Student: The target is a thioredoxin domain-containing protein from Micrococcales: MDLMTPAGAEHPVVAELGITPGTAATFVQLSSRFCRPCRAAHQVLERVAATTPGVVHVDVDVSDHLALGERLDVRATPTVLVLDADGVERARVVGAPTFAQARAAVAALSTR

The starting minibinder is: PRRHRRVRRAAIRLARRMARHLPNDVAWMVRVVIANAYRALGIAGDDDDVDMSDEDGLTFLEGLLDVLENLPGDPARIRRYKRIARRLIRELRA

Co-folded model of the target and the binder:
């Protein structure tokens, strides 16, 4: 059971960025400018969101959010947070996921 | 060629100077720019003699310049860093 405790709680980025979590998954992509893998990740995750019901993709430029990027300990871009329907972070991927990896991440959330 | 190696070394030295002398949140972003460049090259980020393509070098320098251009204010040190970054970009393009 997850009341208002830190364990299993909604990730702070949801409220800070005004994200409405997807009913299946939310990919919060932490990007920077001048980043070829960030464009690749954006294209993959947009396509997953477009073809998978309940999946939301939000692409955040950490160059415009330095305090957030530092607080989240982003060490390279892209970094992708995988949030479940309650906005809880279930995985974090550094680098650009493939289409198959992103779809597998969504599927993994539906098993619990 | 050898001219590109000199420009790459100068770019890395600029980045390290920025990370050493700028406020912590800016220095953090500079370290992300460095880490992204090293990931693109497949190295651990502990070597000063990095072999970059011209495209990778331009991406790196444009990332550093972007950090500088988004800072509030424009003190002399920041203007100097911008001038250095812009010169290095021109040299890679020549």
């Amino acid at each position: 059971m997850d009341l208002m405790t830190p364990a299993g709680a909604e990730h702070p980025v949801v409220a800070e960025l005004g994200i409405t979590p997807g009913t299946a998954a939310t990919f919060v992509q932490l990007s920077s400018r001048f980043c070829r893998p960030c464009r690749a990740a954006h294209q993959v995750l947009e396509r997953v969101a477009a073809t998978t019901p309940g999946v939301v993709h939000v692409d955040v430029d950490v160059s415009d959010h330095l305090a957030l990027g530092e607080r989240l300990d982003v060490r390279a871009t892209p970094t992708v947070l995988v949030l479940d329907a309650d906005g809880v972070e279930r995985a974090r991927v550094v680098g650009a996921p493939t289409f198959a990896q992103a779809r597998a991440a969504v599927a993994a959330l539906s098993t619990r | 060629p050898r001219r590109h190696r000199r420009v790459r070394r100068a770019a890395i030295r600029l980045a390290r100077r920025m990370a050493r002398h700028l406020p912590n949140d800016v220095a953090w972003m500079v370290r992300v720019v460095i880490a992204n460049a090293y990931r693109a090259l497949g190295i651990a980020g502990d070597d000063d003699d990095v072999d970059m393509s011209d495209e990778d070098g331009l991406t790196f320098l444009e990332g550093l310049l972007d950090v500088l251009e988004n800072l509030p204010g424009d003190p002399a040190r920041i203007r100097r860093y911008k001038r250095i970054a812009r010169r290095l970009i021109r040299e890679l393009r020549a």

Where does it sit?

Tutor: Its second and third helices cover a helical patch around target Leu66 and Glu70, plus the target loops carrying Phe34 and Val74 to Thr77. All structures and binding outcomes here are computed, with nothing measured in a lab. Each trial changes the template, meaning the best binder so far, and is compared with it.

Student: What do N24D, E55L, D56E and D66Y do?

Tutor: Binder Asn24 grazes target Glu70. Binder Glu55 and Asp56 form salt bridges with target Arg36, while binder Asp66 pairs with target Arg33 and rests against Phe34. The variant is predicted to bind worse, with no reliable placement. Removing acids that face arginines may be the cost.

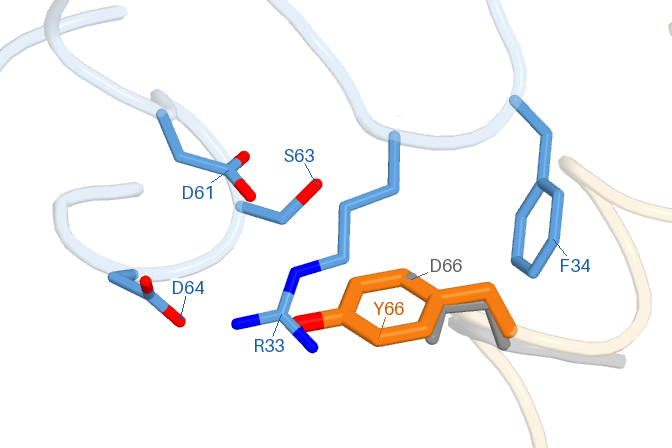
D66Y near target Arg33 and Phe34, with the old side chain gray, the new orange and target residues blue. Here and below, any dashes link polar atoms that lie close in one sampled model; the discussion ignores those that don't recur across predictions.

Student: And V30Y, N36D, D56S and E62L?

Tutor: Binder Val30 has no lasting contact, Asn36 hydrogen-bonds to target Thr77, Asp56 pairs with target Arg36, and Glu62 lies against target Phe34. This is expected to be a weaker binder. Its position is uncertain, though disrupted polar contacts could contribute.

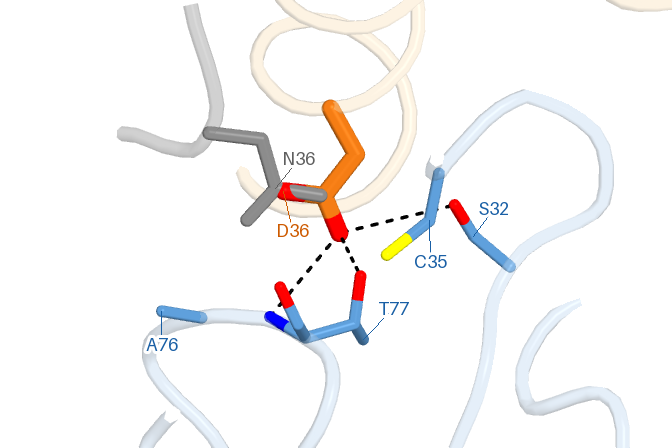
N36D beside target Ala76 and Thr77.

Student: What about N36Y, E55L, E62V and D66E?

Tutor: The original residues meet target Thr77, Arg36, Phe34 and Arg33. Replacing them is predicted to destabilize the complex, leaving no dependable pose. Tyrosine may not reproduce asparagine's hydrogen bonds, but that change isn't isolated.

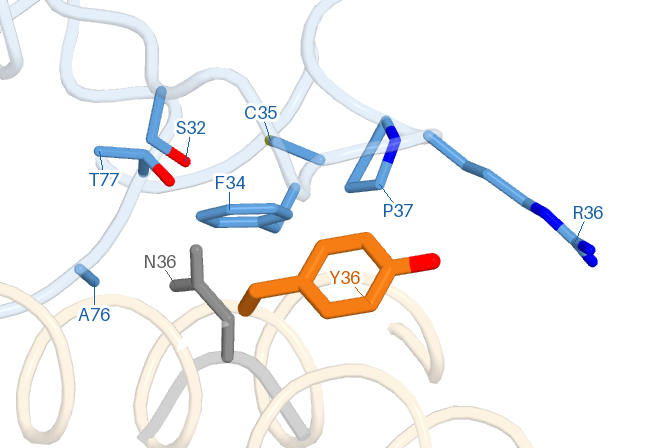
N36Y near target Cys35, Pro37 and Thr77.

Student: Binder Asp25 rests on target Leu66. How does D25N fare?

Tutor: It is predicted to bind worse and cannot be placed reliably. The contacts don't explain why this similarly sized amide hurts.

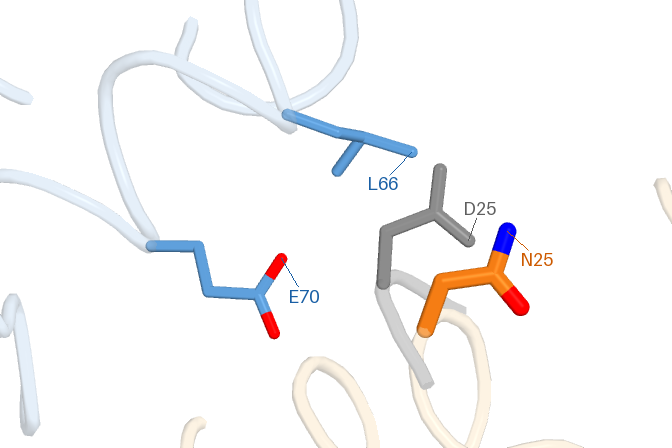
D25N beside target Leu66 and Glu70.

Student: And N24R, where asparagine only brushes target Glu70?

Tutor: That is predicted to bind better and becomes the template. Binder Arg24 lies against target Glu70, probably helped by its longer reach and opposite charge.

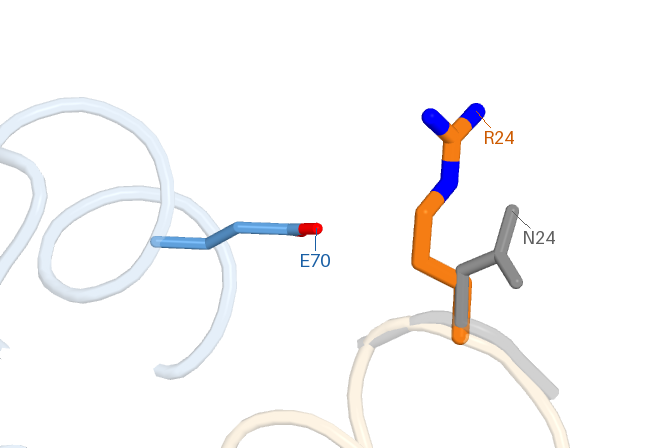
N24R with target Glu70.

Student: What happens with E62L and N70R?

Tutor: Binder Glu62 touches target Phe34, and binder Asn70 grazes target Arg33. The pair is predicted to stabilize the complex, and both carry forward. Binder Leu62 keeps the contact, plausibly suiting an aromatic ring better than an acid does. Binder Arg70 forms salt bridges with target Asp61 and Asp64 and touches Ser63. Together these may outweigh its closeness to positive target Arg33 and the lost packing between binder Asn36 and target Thr77.

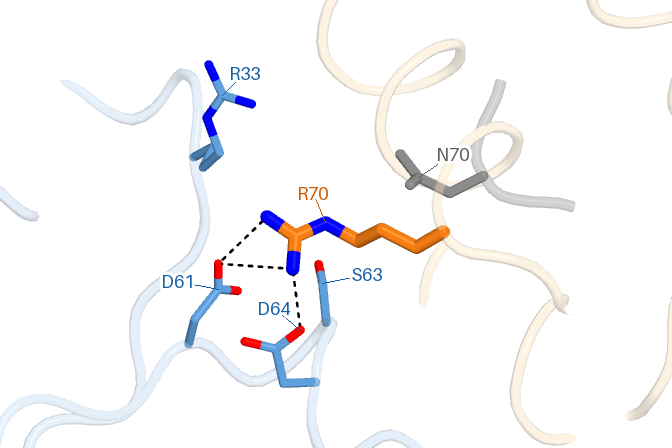
N70R among target Arg33, Asp61, Ser63 and Asp64.

Student: How about R39H, A44E, E55D and G63I?

Tutor: Binder Arg39 skims target Ala76, Thr77 and Gly95. Binder Ala44 has no regular partner, Glu55 pairs with target Arg36, and Gly63 grazes target Phe34. The result is expected to be a far weaker binder, with no clear pose. Isoleucine might crowd the space glycine leaves open.

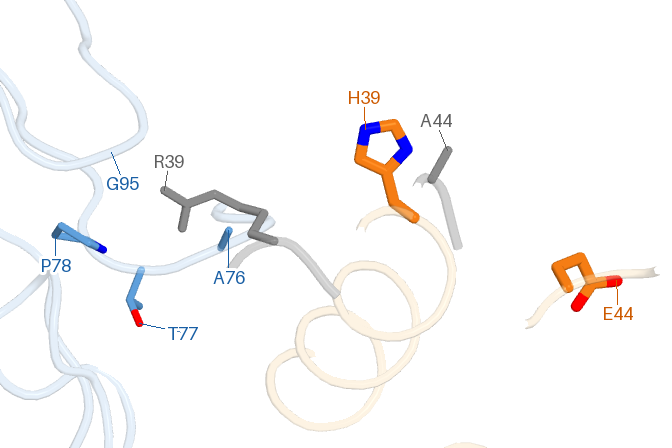
R39H and A44E laid onto the template's pose, with target Ala76, Thr77 and Gly95.

Student: And G63W alone, at that glycine beside target Phe34?

Tutor: It is predicted to bind far worse, again without a trustworthy placement. Both bulky replacements fit the idea that the helix needs a tiny residue here to approach the target loop.

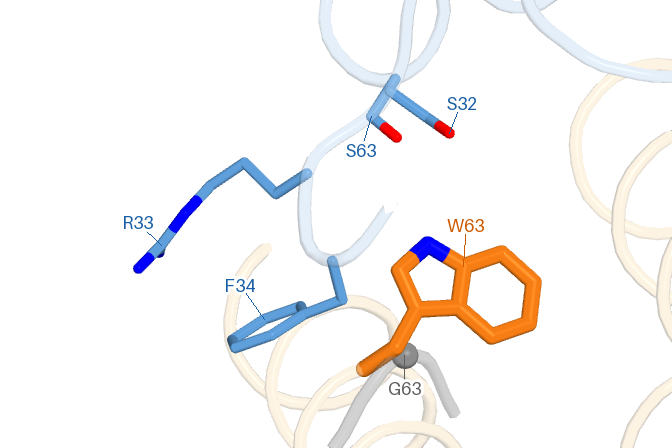
G63W laid onto the template's pose, near target Arg33 and Phe34.

Student: What of D25E, M29I, R39H and R70A?

Tutor: Binder Asp25 and Met29 touch target Leu66, the methionine also reaching target Val62. Binder Arg39 is peripheral, while Arg70 bridges to target Asp61 and Asp64. These changes are predicted to destabilize the complex greatly. The pose is unresolved, but alanine cannot make those salt bridges, which may contribute.

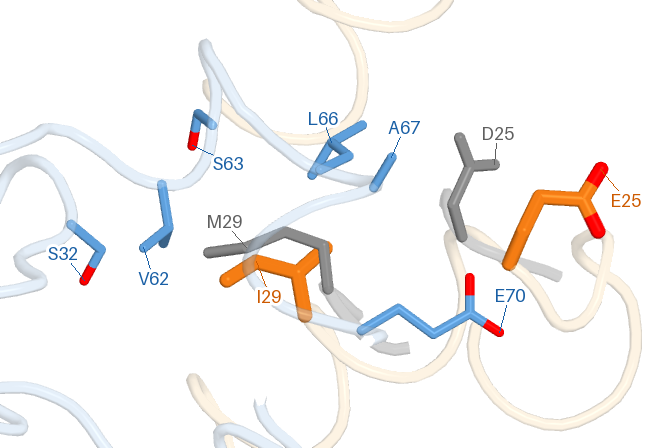
M29I and D25E near target Val62, Leu66 and Glu70.

Student: And A35T, R39M, D56P and R70Q?

Tutor: Binder Ala35 brushes target Arg75 and Ala76, and binder Arg39 skims that loop too. Binder Asp56 and Arg70 hold their salt bridges. This variant is predicted to bind worse. Binder Thr35 now meets target Arg75, Met39 grazes target Ala76, and Gln70 hydrogen-bonds to target Arg33, while binder Pro56 has no lasting contact. The gains probably don't repay the lost charge pairs.

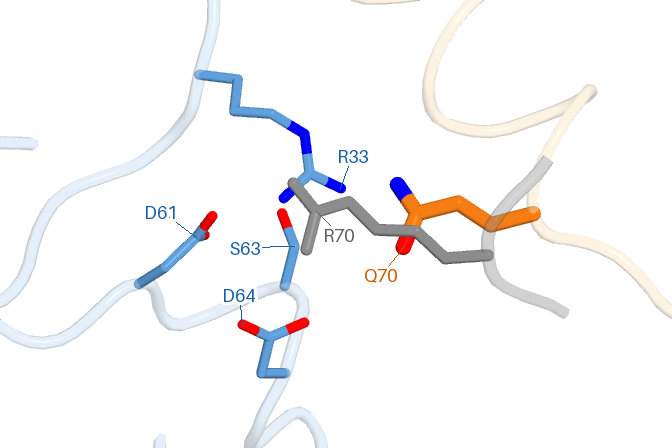
R70Q among target Arg33, Asp61 and Asp64.

Student: In the template, binder Arg24 forms a salt bridge with target Glu70. What does R24E do?

Tutor: A weaker binder is expected. Two negative side chains now sit close together, so repulsion likely replaces attraction.

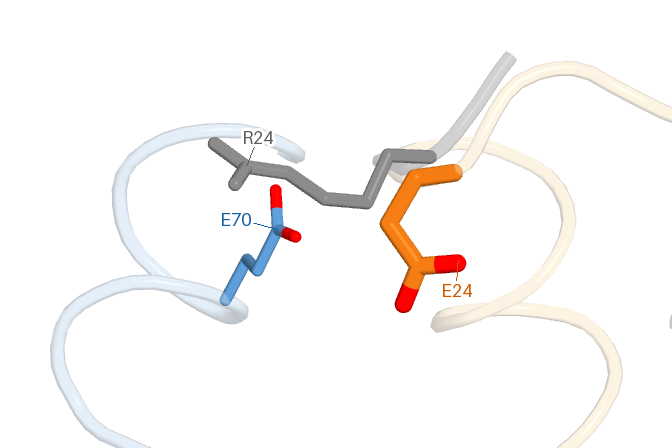
R24E with target Glu70.

Student: What about D25L, V26H, W28F and R39H?

Tutor: Binder Asp25 touches target Leu66, which binder Val26 hardly reaches, and binder Arg39 remains peripheral. Binder Trp28 covers target Val62, Leu66, Gly69, Glu70 and Val74, hydrogen-bonding to Val74's backbone. The combination is predicted to bind far better and becomes the template.

Binder Leu25 spreads across target Leu66, Ala67 and Glu70, and binder His26 meets target Leu66. Binder Phe28 occupies tryptophan's patch without the hydrogen bond or leucine contact, while His39 only grazes target Ala76. Binder Arg70 gains a hydrogen bond to target Ser63's backbone, though binder Met29 and Val32 lose target Val62 and Arg75, respectively. Swapping an acid for leucine beside nonpolar and acidic neighbors plausibly helps, but this trial cannot separate the changes.

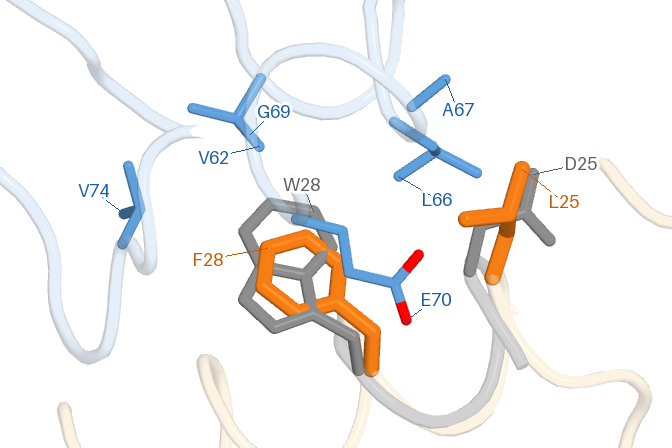
W28F and D25L near target Val62, Leu66, Glu70 and Val74.

Student: Binder Val32 sits on target Ala76. How does V32L fare?

Tutor: It is expected to be a far weaker binder. The leucine reaches target Val74, Arg75 and Ala76, and contacts shift elsewhere. Binder Phe28 trades target Val62 for Leu66, and binder Met29 gains target Ser63, but binder His26 loses target Leu66 and binder Arg70 loses its bridge to target Asp61. The extra bulk may nudge the whole binder out of position.

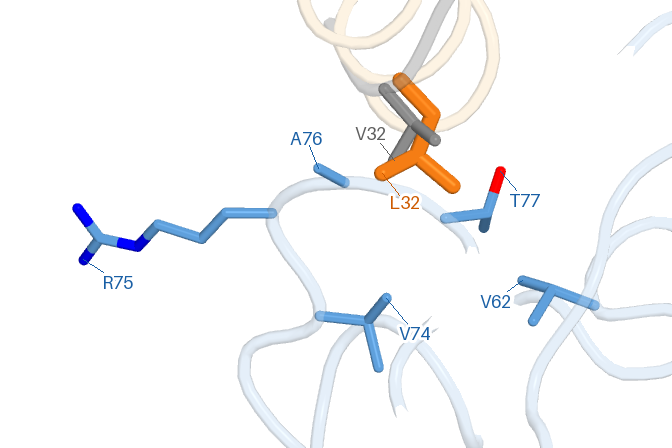
V32L beside target Val74, Arg75 and Ala76.

Student: And T59W, where threonine touches target Phe34?

Tutor: It is predicted to bind about as well, so the template stays. Tryptophan contacts target Phe34 and Arg36, suggesting room for bulk but little reward.

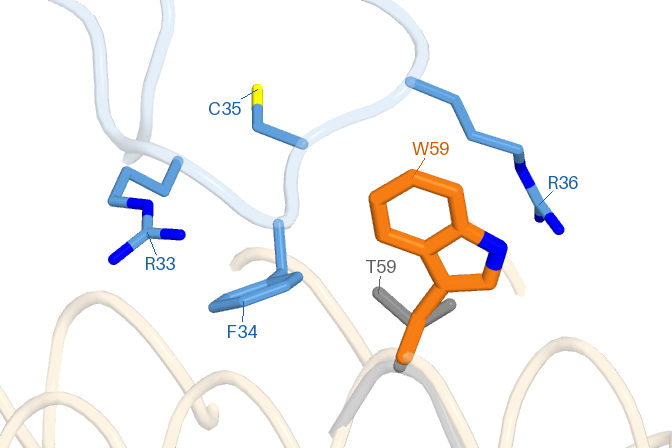
T59W beside target Phe34 and Arg36.

Student: What about L25M, at the leucine covering target Leu66, Ala67 and Glu70?

Tutor: That is predicted to destabilize the complex. Methionine keeps those partners, but binder Arg70 loses its hydrogen bond to target Ser63. Leucine's branched, less flexible shape may seat the helix better.

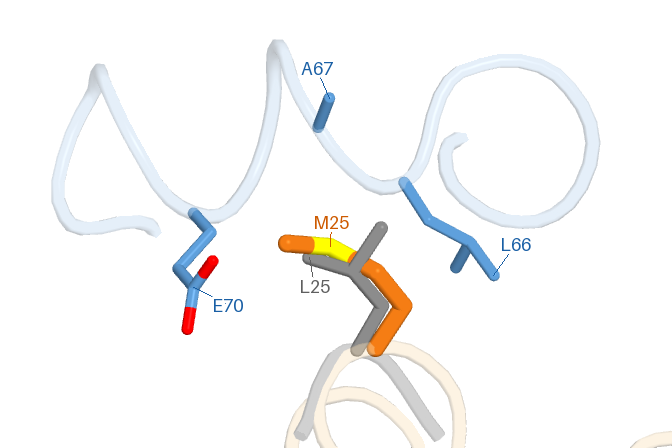
L25M near target Leu66, Ala67 and Glu70.

Student: And R24G with L25D, replacing that leucine and the arginine paired with target Glu70?

Tutor: The pair is predicted to bind worse. Binder Gly24 scarcely reaches that glutamate, while binder Asp25 touches target Leu66 and brings negative charge near Glu70. Lost packing and poorer charge matching probably both matter.

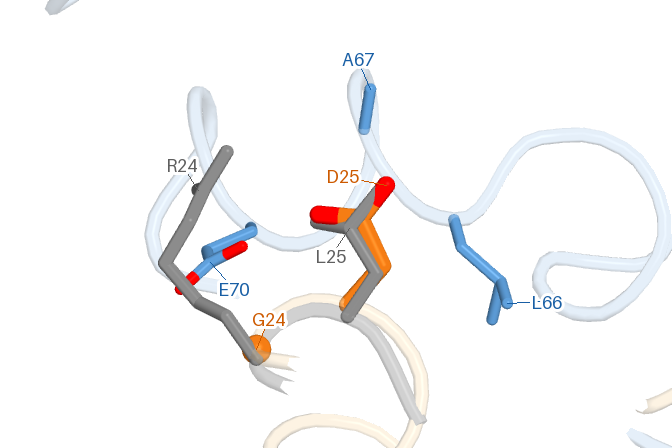
L25D and R24G near target Leu66, Ala67 and Glu70.

Student: What do R24I, L25T, D66L and R70F do?

Tutor: Binder Arg24 and Leu25 cover the patch around target Glu70, while binder Asp66 pairs with target Arg33, and binder Arg70 with target Asp61 and Asp64. A far weaker binder is expected, with no credible pose. Nonpolar replacements cannot keep the salt bridges, a likely part of the cost.

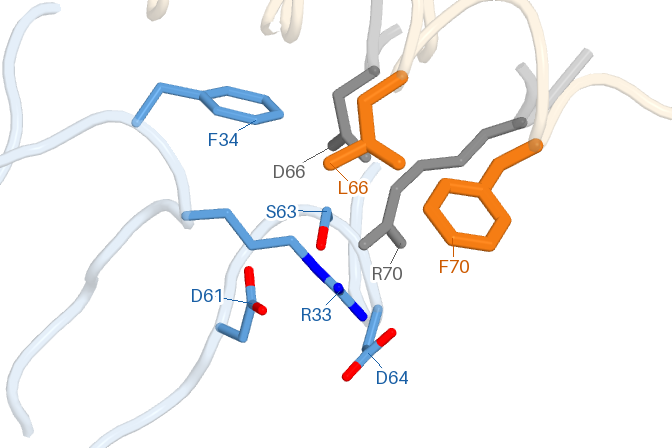
R70F and D66L near target Arg33, Phe34, Asp61 and Asp64.

Student: Which design ranks best overall?

Tutor: The one carrying N24R, D25L, V26H, W28F, R39H, E62L and N70R, which is predicted to bind far better than the start: PRRHRRVRRAAIRLARRMARHLPRLHAFMVRVVIANAYHALGIAGDDDDVDMSDEDGLTFLLGLLDVLERLPGDPARIRRYKRIARRLIRELRA

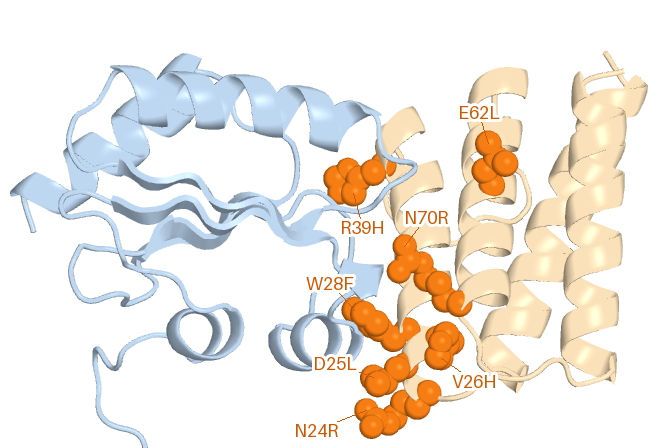
The whole final complex, with the target pale blue, the binder pale orange and side chains differing from the start as orange spheres.

Student: So what does this target want from a binder?

Tutor: The predictions favor nonpolar packing bordered by matched charges. On the binder's second helix, Leu25, His26, Phe28 and Met29 cover the patch around target Leu66. Positive Arg24 faces target Glu70, compact Val32 fits target Ala76, and Asn36 offers an amide to target Thr77.

On the binder's third helix, Thr59 and Leu62 meet target Phe34, acids at 55, 56 and 66 face target Arg36 and Arg33, and binder Arg70 reaches target Asp61 and Asp64. Several of these preferences rest on grouped changes, so they are less certain.

The predictions disfavor bulk at binder position 63, leucine at 32, acids at 24 or 25, and giving up the salt bridges. A side chain that touches more of the target does not necessarily improve predicted binding.